Nanobody variants against Streptococcus pneumoniae UPF0473 protein SP70585_0254

The surface covered on SP70585_0254 combined strands, helices and loops, with hydrophobic side chains bordered by many acidic ones. All structures and effects on binding described here were computed predictions, plausible but never measured.

Target sequence: MSHDHNHDHEERELITLVDEQGNETLFEILLTIDGKEEFGKNYVLLVPVNAEEDEDGQVEIQAYSFIENEDGTEGELQPIPEDSEDEWNMIEEVFNSFMEE

Starting nanobody (VHH) sequence: QVQLVESGGALVQPGGSLRLSCAASGFVFRLFDMRWYRQAPGKEREWVAAITIFNARTTYEDSVKGRFTISRDDARNTVYLQMNSLKPEDTAVYYCAAKNVGRIITVPSGDSPLHWGQGTQVTVSS

Numbering is sequential along each chain and follows no antibody scheme. Residues belong to the nanobody unless marked as the target's. Each mutant was made from the current lead, initially the starting design, and compared with it.

Mutant 1. Asn100Val likely left predicted complex formation as poor as before. Neither the starting design nor this CDR3 variant could be placed reliably on the target, so there were no contacts to compare. The starting design remained the current lead.

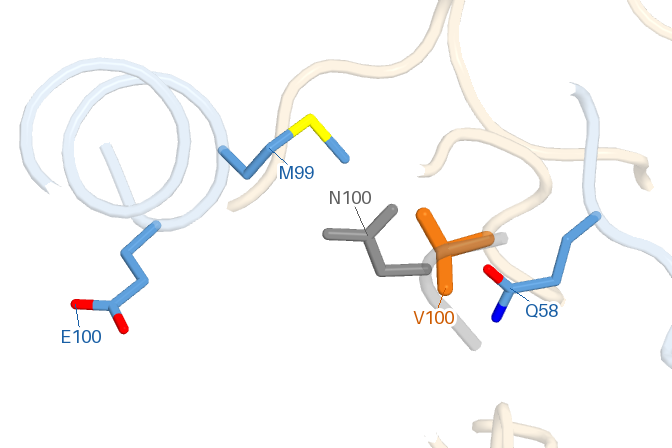
Asn100Val is shown with the old side chain in gray, the new one in orange, and target Gln58, Met99 and Glu100 in blue. Here and below, any dashes link polar atoms that lie close in one sampled model; only those that persist from model to model count as bonds in the text.

Mutant 2. What Val101Arg + Thr106Asn did, basically, was boost predicted binding, and this mutant became the current lead. CDR3 now had a defined position. Arg101 hydrogen-bonded to the backbone of target Asp56 and Gly57, lay against target Gly57 and Gln58, and paired its own backbone with target Val59. Asn106 rested on target Glu82 and Trp88. Neither mutation could be credited separately.

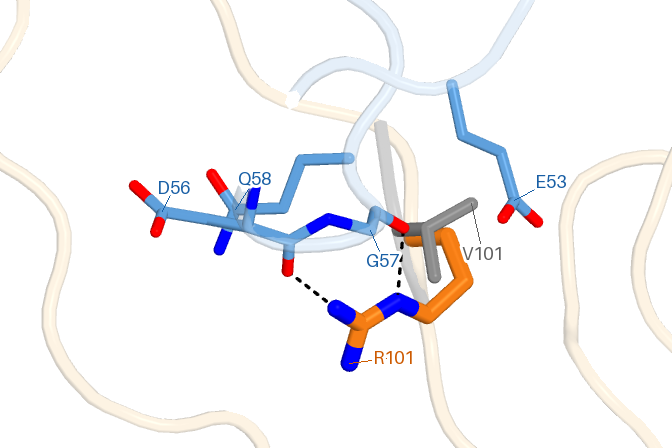
Val101Arg is shown with target Glu53, Asp56, Gly57 and Gln58.

Mutant 3. Gly26Lys appeared inconsequential for predicted binding and was not kept. This CDR1 position made the same backbone hydrogen bond to target Glu101 with either residue, which probably explains why adding a side chain mattered little.

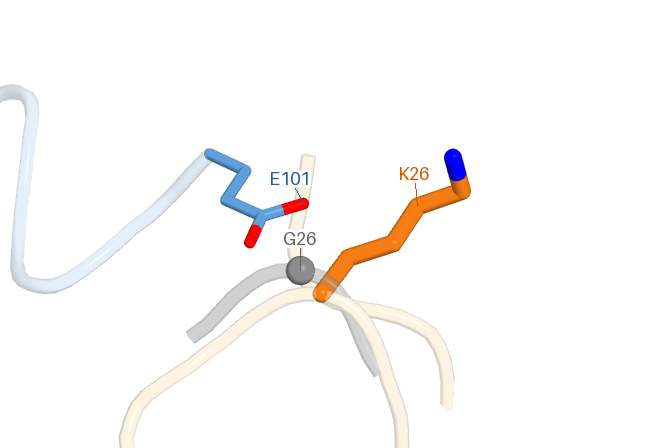
Gly26Lys is shown beside target Glu101.

Mutant 4. The modeled complex suggested that Asn106Gly probably loosened binding relative to the current lead. Asparagine had leaned on target Glu82 and Trp88, whereas glycine held no lasting contact, and Arg101 also lost its contacts with target Asp56 and Gln58. Removing the side chain may have cost packing and made CDR3 more flexible. Asn106 stayed.

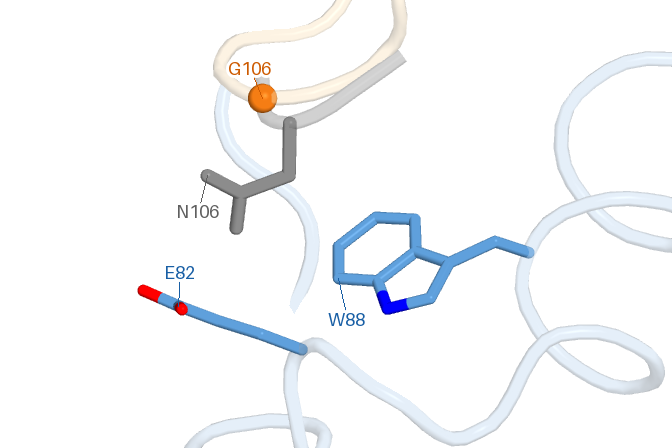
Asn106Gly is shown with target Glu82 and Trp88.

Mutant 5. Thr52Ser + Val107Ala likely disfavored complex formation in the model, though with some doubt, and the pair was dropped. In CDR2, Ser52 only grazed target Glu53, against which threonine had packed. In CDR3, Ala107 kept target Glu92 but no longer reached target Trp88. Both smaller side chains gave up contact, but their shares in the outcome were not separable.

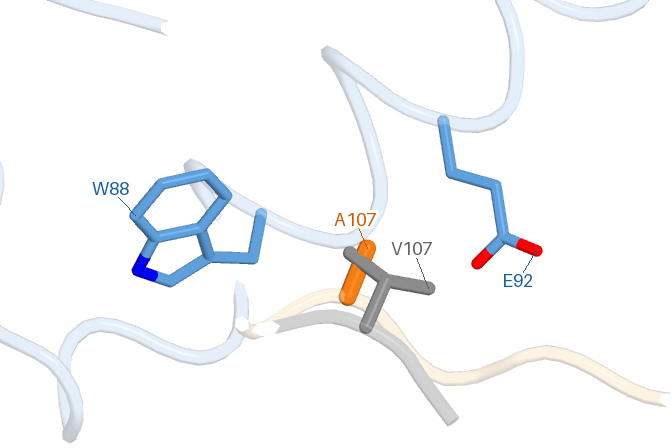
Val107Ala is shown with target Trp88 and Glu92.

Mutant 6. Phe32Trp + Ile105Lys sharply reduced predicted binding and was discarded. The nanobody no longer had a reliable placement. Previously, Phe32 in CDR1 had lain against target Met99 and Glu100, while Ile105 in CDR3 had contacted target Glu60 and Gln62 and paired with the backbone of target Ile61. A bulkier ring or a flexible charged chain might have disturbed either site.

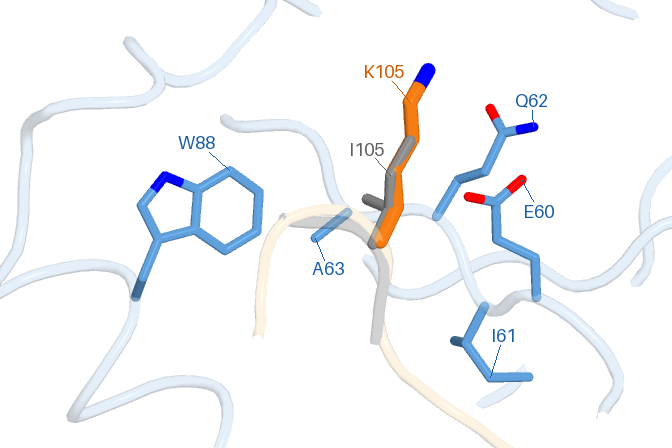
Ile105Lys is shown with target Glu60, Ile61, Gln62, Ala63 and Trp88.

Mutant 7. Ile53Phe + Phe54Leu appeared to make no difference to predicted binding and was not carried forward. Position 53 kept target Val59 but lost target Glu53, and position 54 kept target Val47 but lost target Ala51 and Val59. These CDR2 contacts may have been secondary, or offset by gains elsewhere, such as Leu31 reaching target Phe98.

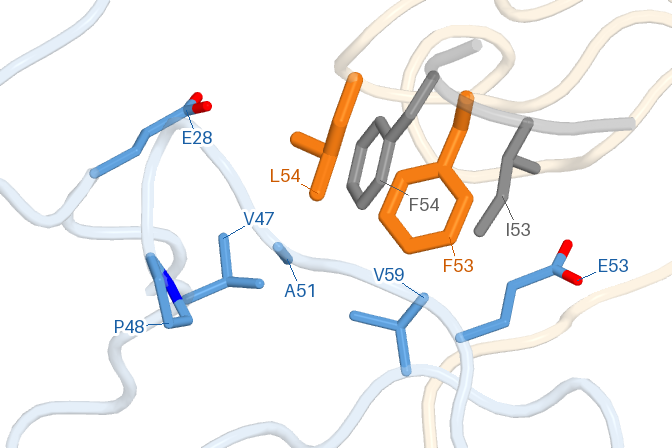
Ile53Phe + Phe54Leu is shown with target Val47, Ala51, Glu53 and Val59.

Mutant 8. The modeled complex suggested that Gly102Leu greatly tightened binding, and this mutant became the current lead. Glycine in CDR3 had only brushed target Val59, Ile61 and Phe95. Leucine packed against all three and also target Met99. It probably filled a hydrophobic hollow between strand and helix, burying nonpolar surface that glycine could not cover. The gain came despite lost CDR2 contacts with target Glu53 and Val59.

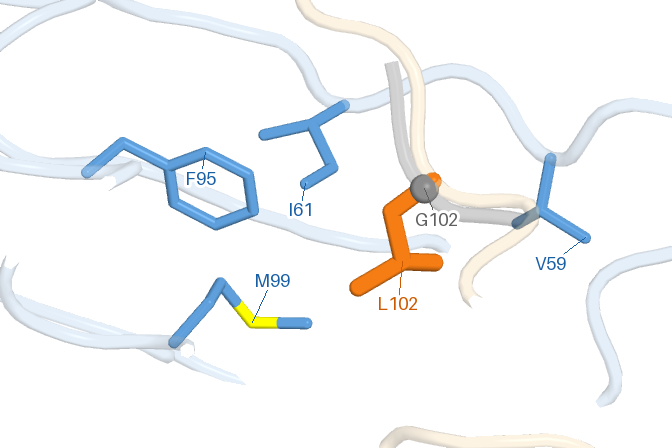
Gly102Leu is shown with target Val59, Ile61, Phe95 and Met99.

Mutant 9. Phe27Trp + Asn106Leu was predicted to strongly disfavor complex formation and was dropped. Trp27 in CDR1 still touched target Glu100 and added a backbone hydrogen bond to target Glu101, while Leu106 retained target Glu82 and Trp88. Phe32, Ile104 and Val107 lost some packing, but the contacts did not explain so large a decline or show which mutation caused it.

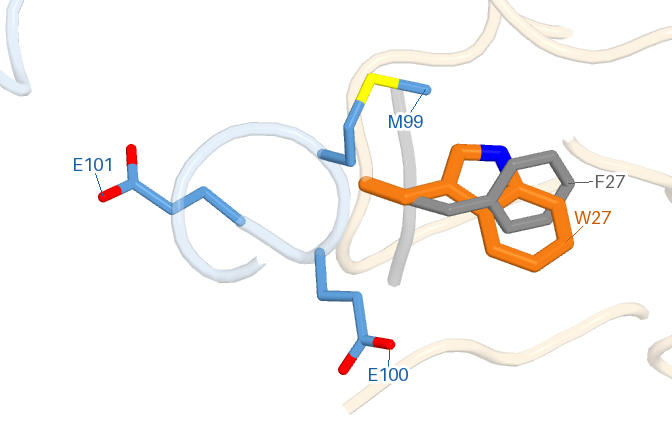
Phe27Trp is shown with target Met99, Glu100 and Glu101.

Mutant 10. What Asn106Glu + Val107Arg did, basically, was leave predicted binding as it was. Glu106 kept target Trp88 but lost the like-charged target Glu82. Arg107 preserved valine's packing and added salt bridges to target Glu85 and Glu92 and a hydrogen bond to target Asn89. Gains and losses may have cancelled, and the current lead stood.

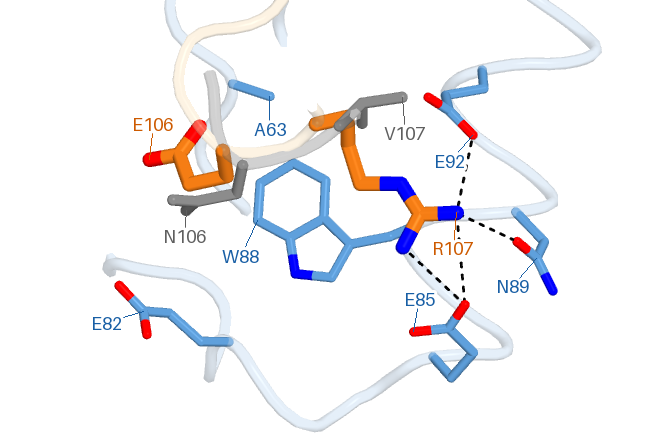
Asn106Glu + Val107Arg is shown with target Glu82, Glu85, Trp88, Asn89 and Glu92.

Mutant 11. Arg57His appeared inconsequential for predicted binding and was not retained. Neither side chain at this CDR2 position made a persistent contact with the target, consistent with a site outside the working interface.

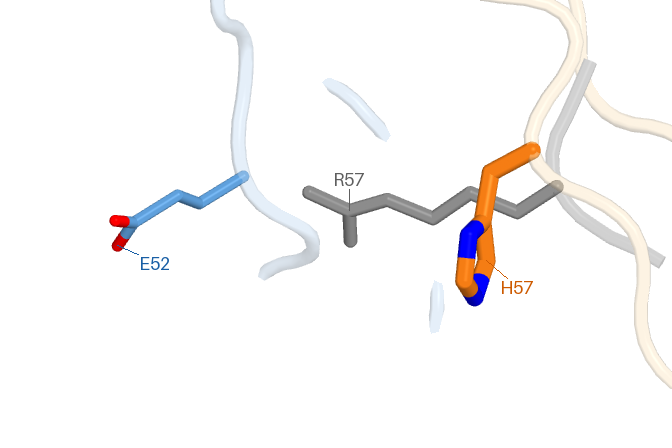
Arg57His is shown with target Glu52.

Mutant 12. The modeled complex suggested that Arg30His did not change binding, so arginine stayed. In CDR1, its salt bridge to target Glu28 gave way to histidine packing against target Glu10 and Arg12, with a hydrogen bond to the latter. One set of polar contacts seemingly substituted for another.

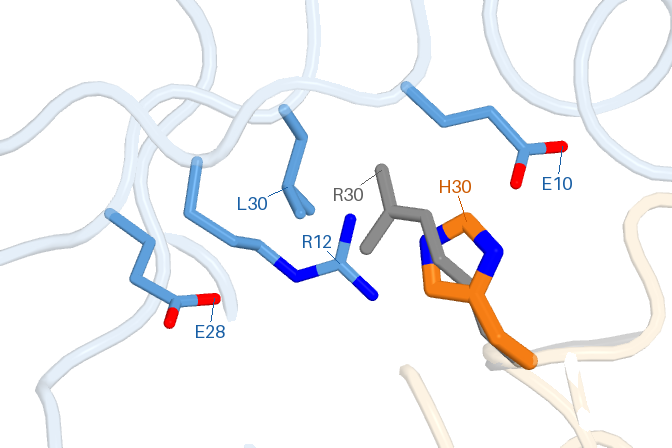
Arg30His is shown with target Glu10, Arg12, Glu28 and Leu30.

Mutant 13. Val28Ile likely left modeled complex formation unaffected and was not kept. Both residues at this CDR1 position lay against target Phe98 and Met99 and made a backbone hydrogen bond to the latter. Valine apparently already supplied enough hydrophobic surface.

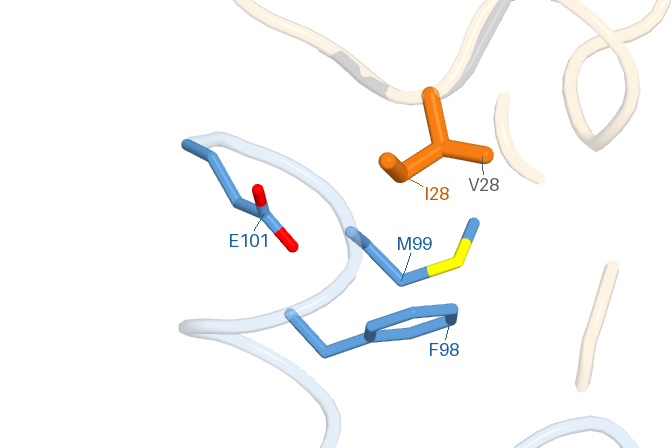
Val28Ile is shown with target Phe98, Met99 and Glu101.

Mutant 14. Ile105His basically left predicted binding where it was, and isoleucine stayed. Histidine traded packing against target Gln62 and Trp88 for hydrogen bonds to target Glu60 and Glu82. The backbone bond to target Ile61 survived and may have mattered more than the choice between these side chains.

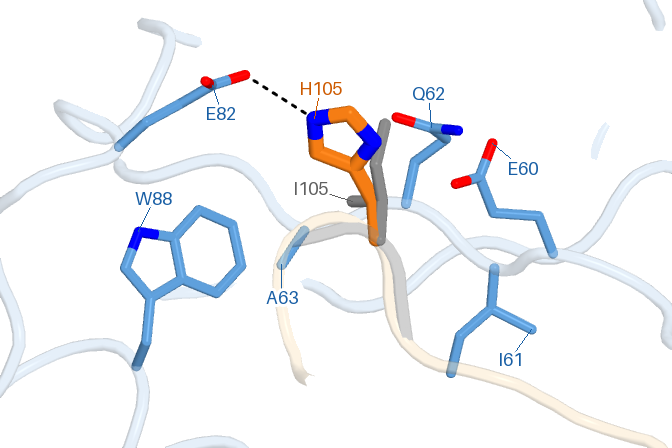
Ile105His is shown with target Glu60, Ile61, Gln62, Glu82 and Trp88.

Mutant 15. Leu31Glu + Arg101Met appeared neutral for predicted binding and was not adopted. Glu31 in CDR1 kept target Leu30 and Met99, lost target Phe98 and sat near the like-charged target Glu28. Met101 gave up arginine's salt bridge to target Glu53 but preserved the backbone pairing with target Val59. This suggested that the salt bridge was dispensable.

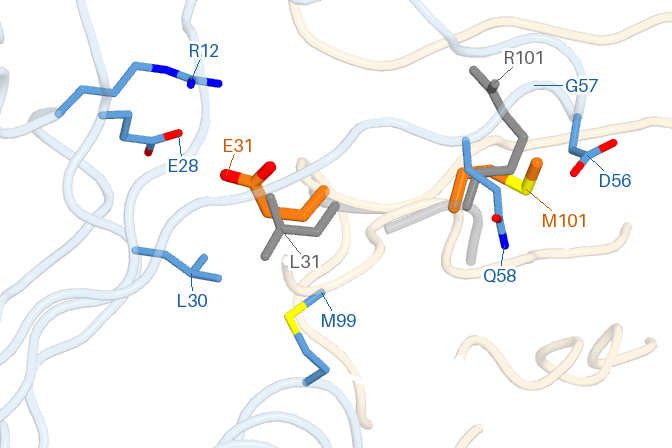
Leu31Glu + Arg101Met is shown with target Glu28, Leu30, Gly57, Gln58 and Met99.

Mutant 16. The modeled complex suggested that Arg101Val + Val107Ala tightened binding, and this mutant became the current lead. Val101, the starting residue, kept the backbone bond to target Val59 while losing arginine's contacts with target Glu53 and Gly57. Ala107 lost target Trp88 and only skimmed target Glu92. These mostly reduced contacts did not explain the improvement, and neither mutation was tested alone.

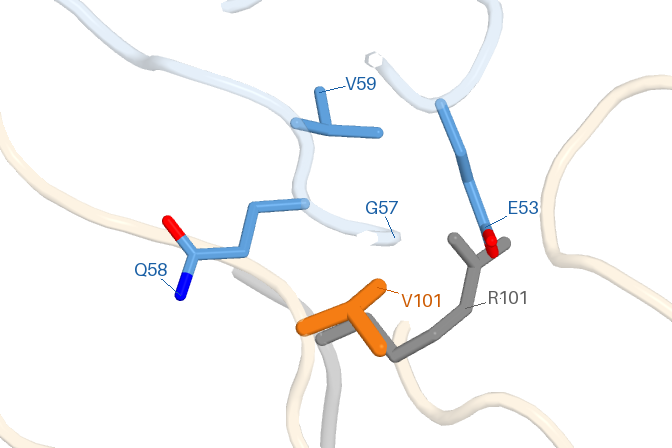
Arg101Val is shown with target Glu53, Gly57, Gln58 and Val59.

Mutant 17. Asp33Tyr was predicted to disfavor complex formation and was dropped. Aspartate in CDR1 had sat close to the like-charged target Glu53, whereas tyrosine hydrogen-bonded to that residue and packed against it. Although this looked favorable locally, Thr52 lost target Glu53 and Phe54 lost target Ala51, so the larger ring may have displaced CDR2.

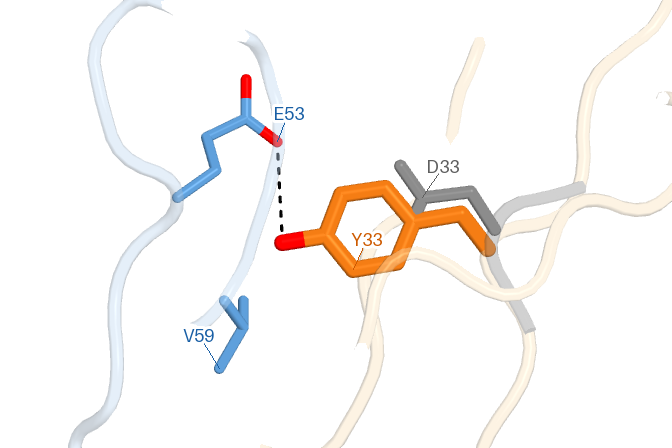
Asp33Tyr is shown with target Glu53 and Val59.

Mutant 18. What Gly26Arg + Arg103Ser did, basically, was leave predicted binding unchanged, and the current lead stood. Arg26 added packing and a salt bridge to its backbone bond with target Glu101. Ser103 in CDR3 lost contact with target Gln58 but still paired with the backbones of target Val59 and Ile61. Both positions seemed to act mainly through the main chain, although opposing effects could have cancelled.

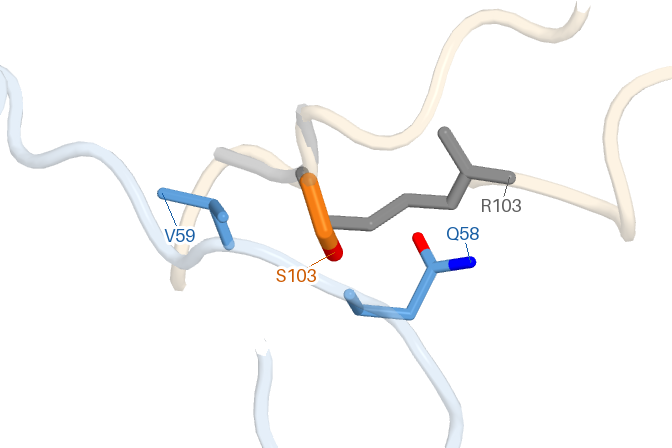
Arg103Ser is shown with target Gln58 and Val59.

Mutant 19. Val101Met + Asn106Gly appeared detrimental to predicted binding and was not kept. Met101 retained the backbone bond to target Val59 and reached target Gly57. Gly106 lost target Glu82 and scarcely met target Trp88, and Leu102 lost contact with target Ile61. A cost from glycine would agree with mutant 4, though methionine could also have contributed.

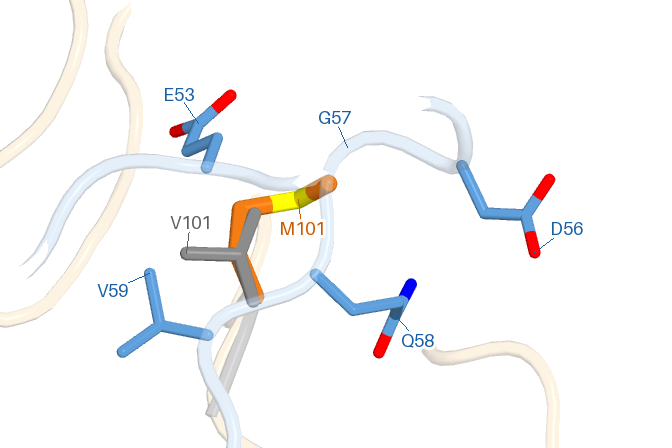
Val101Met is shown with target Glu53, Asp56, Gly57, Gln58 and Val59.

The best design overall was mutant 16, which differed from the start by Gly102Leu + Thr106Asn + Val107Ala. It had a confidently modeled interface and was predicted to bind far better than the starting design.

Final sequence: QVQLVESGGALVQPGGSLRLSCAASGFVFRLFDMRWYRQAPGKEREWVAAITIFNARTTYEDSVKGRFTISRDDARNTVYLQMNSLKPEDTAVYYCAAKNVLRIINAPSGDSPLHWGQGTQVTVSS

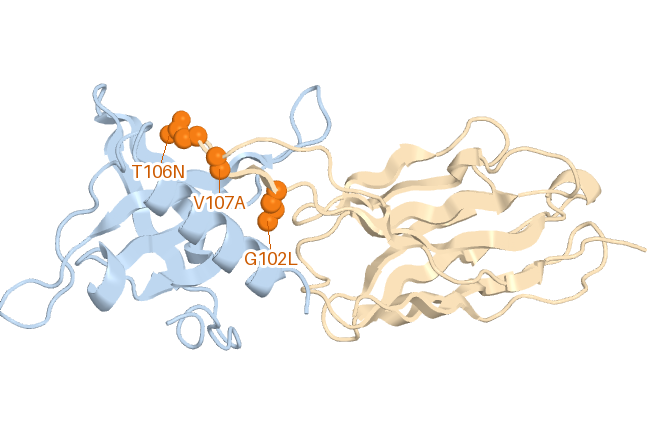
The final complex is shown with the target in pale blue, the nanobody in pale orange, and the side chains that differ from the start as orange spheres.

Above all, the predictions favored a CDR3 that paired with the target's strand and filled the hydrophobic space beside it. Positions 101, 103 and 105 supplied backbone hydrogen bonds to target Val59 and Ile61 and tolerated some side-chain variety. Position 102 wanted a substantial hydrophobic side chain, with leucine giving the only large gain traceable to a single mutation. Ile104, never varied, packed against target Leu45, Ile61, Trp88 and Phe95. Position 106 was well served by asparagine against target Glu82 and Trp88, and alanine sufficed at 107 alongside Val101. In CDR1, nonpolar Phe27, Val28, Leu31 and Phe32 covered the target's C-terminal stretch.

The predictions argued against glycine at 102 and probably at 106, tyrosine at 33, and the pairs Phe32Trp + Ile105Lys and Phe27Trp + Asn106Leu. Although the target was acidic, extra salt bridges brought no dependable predicted gain, and the models favored hydrophobic fit with intact backbone pairing.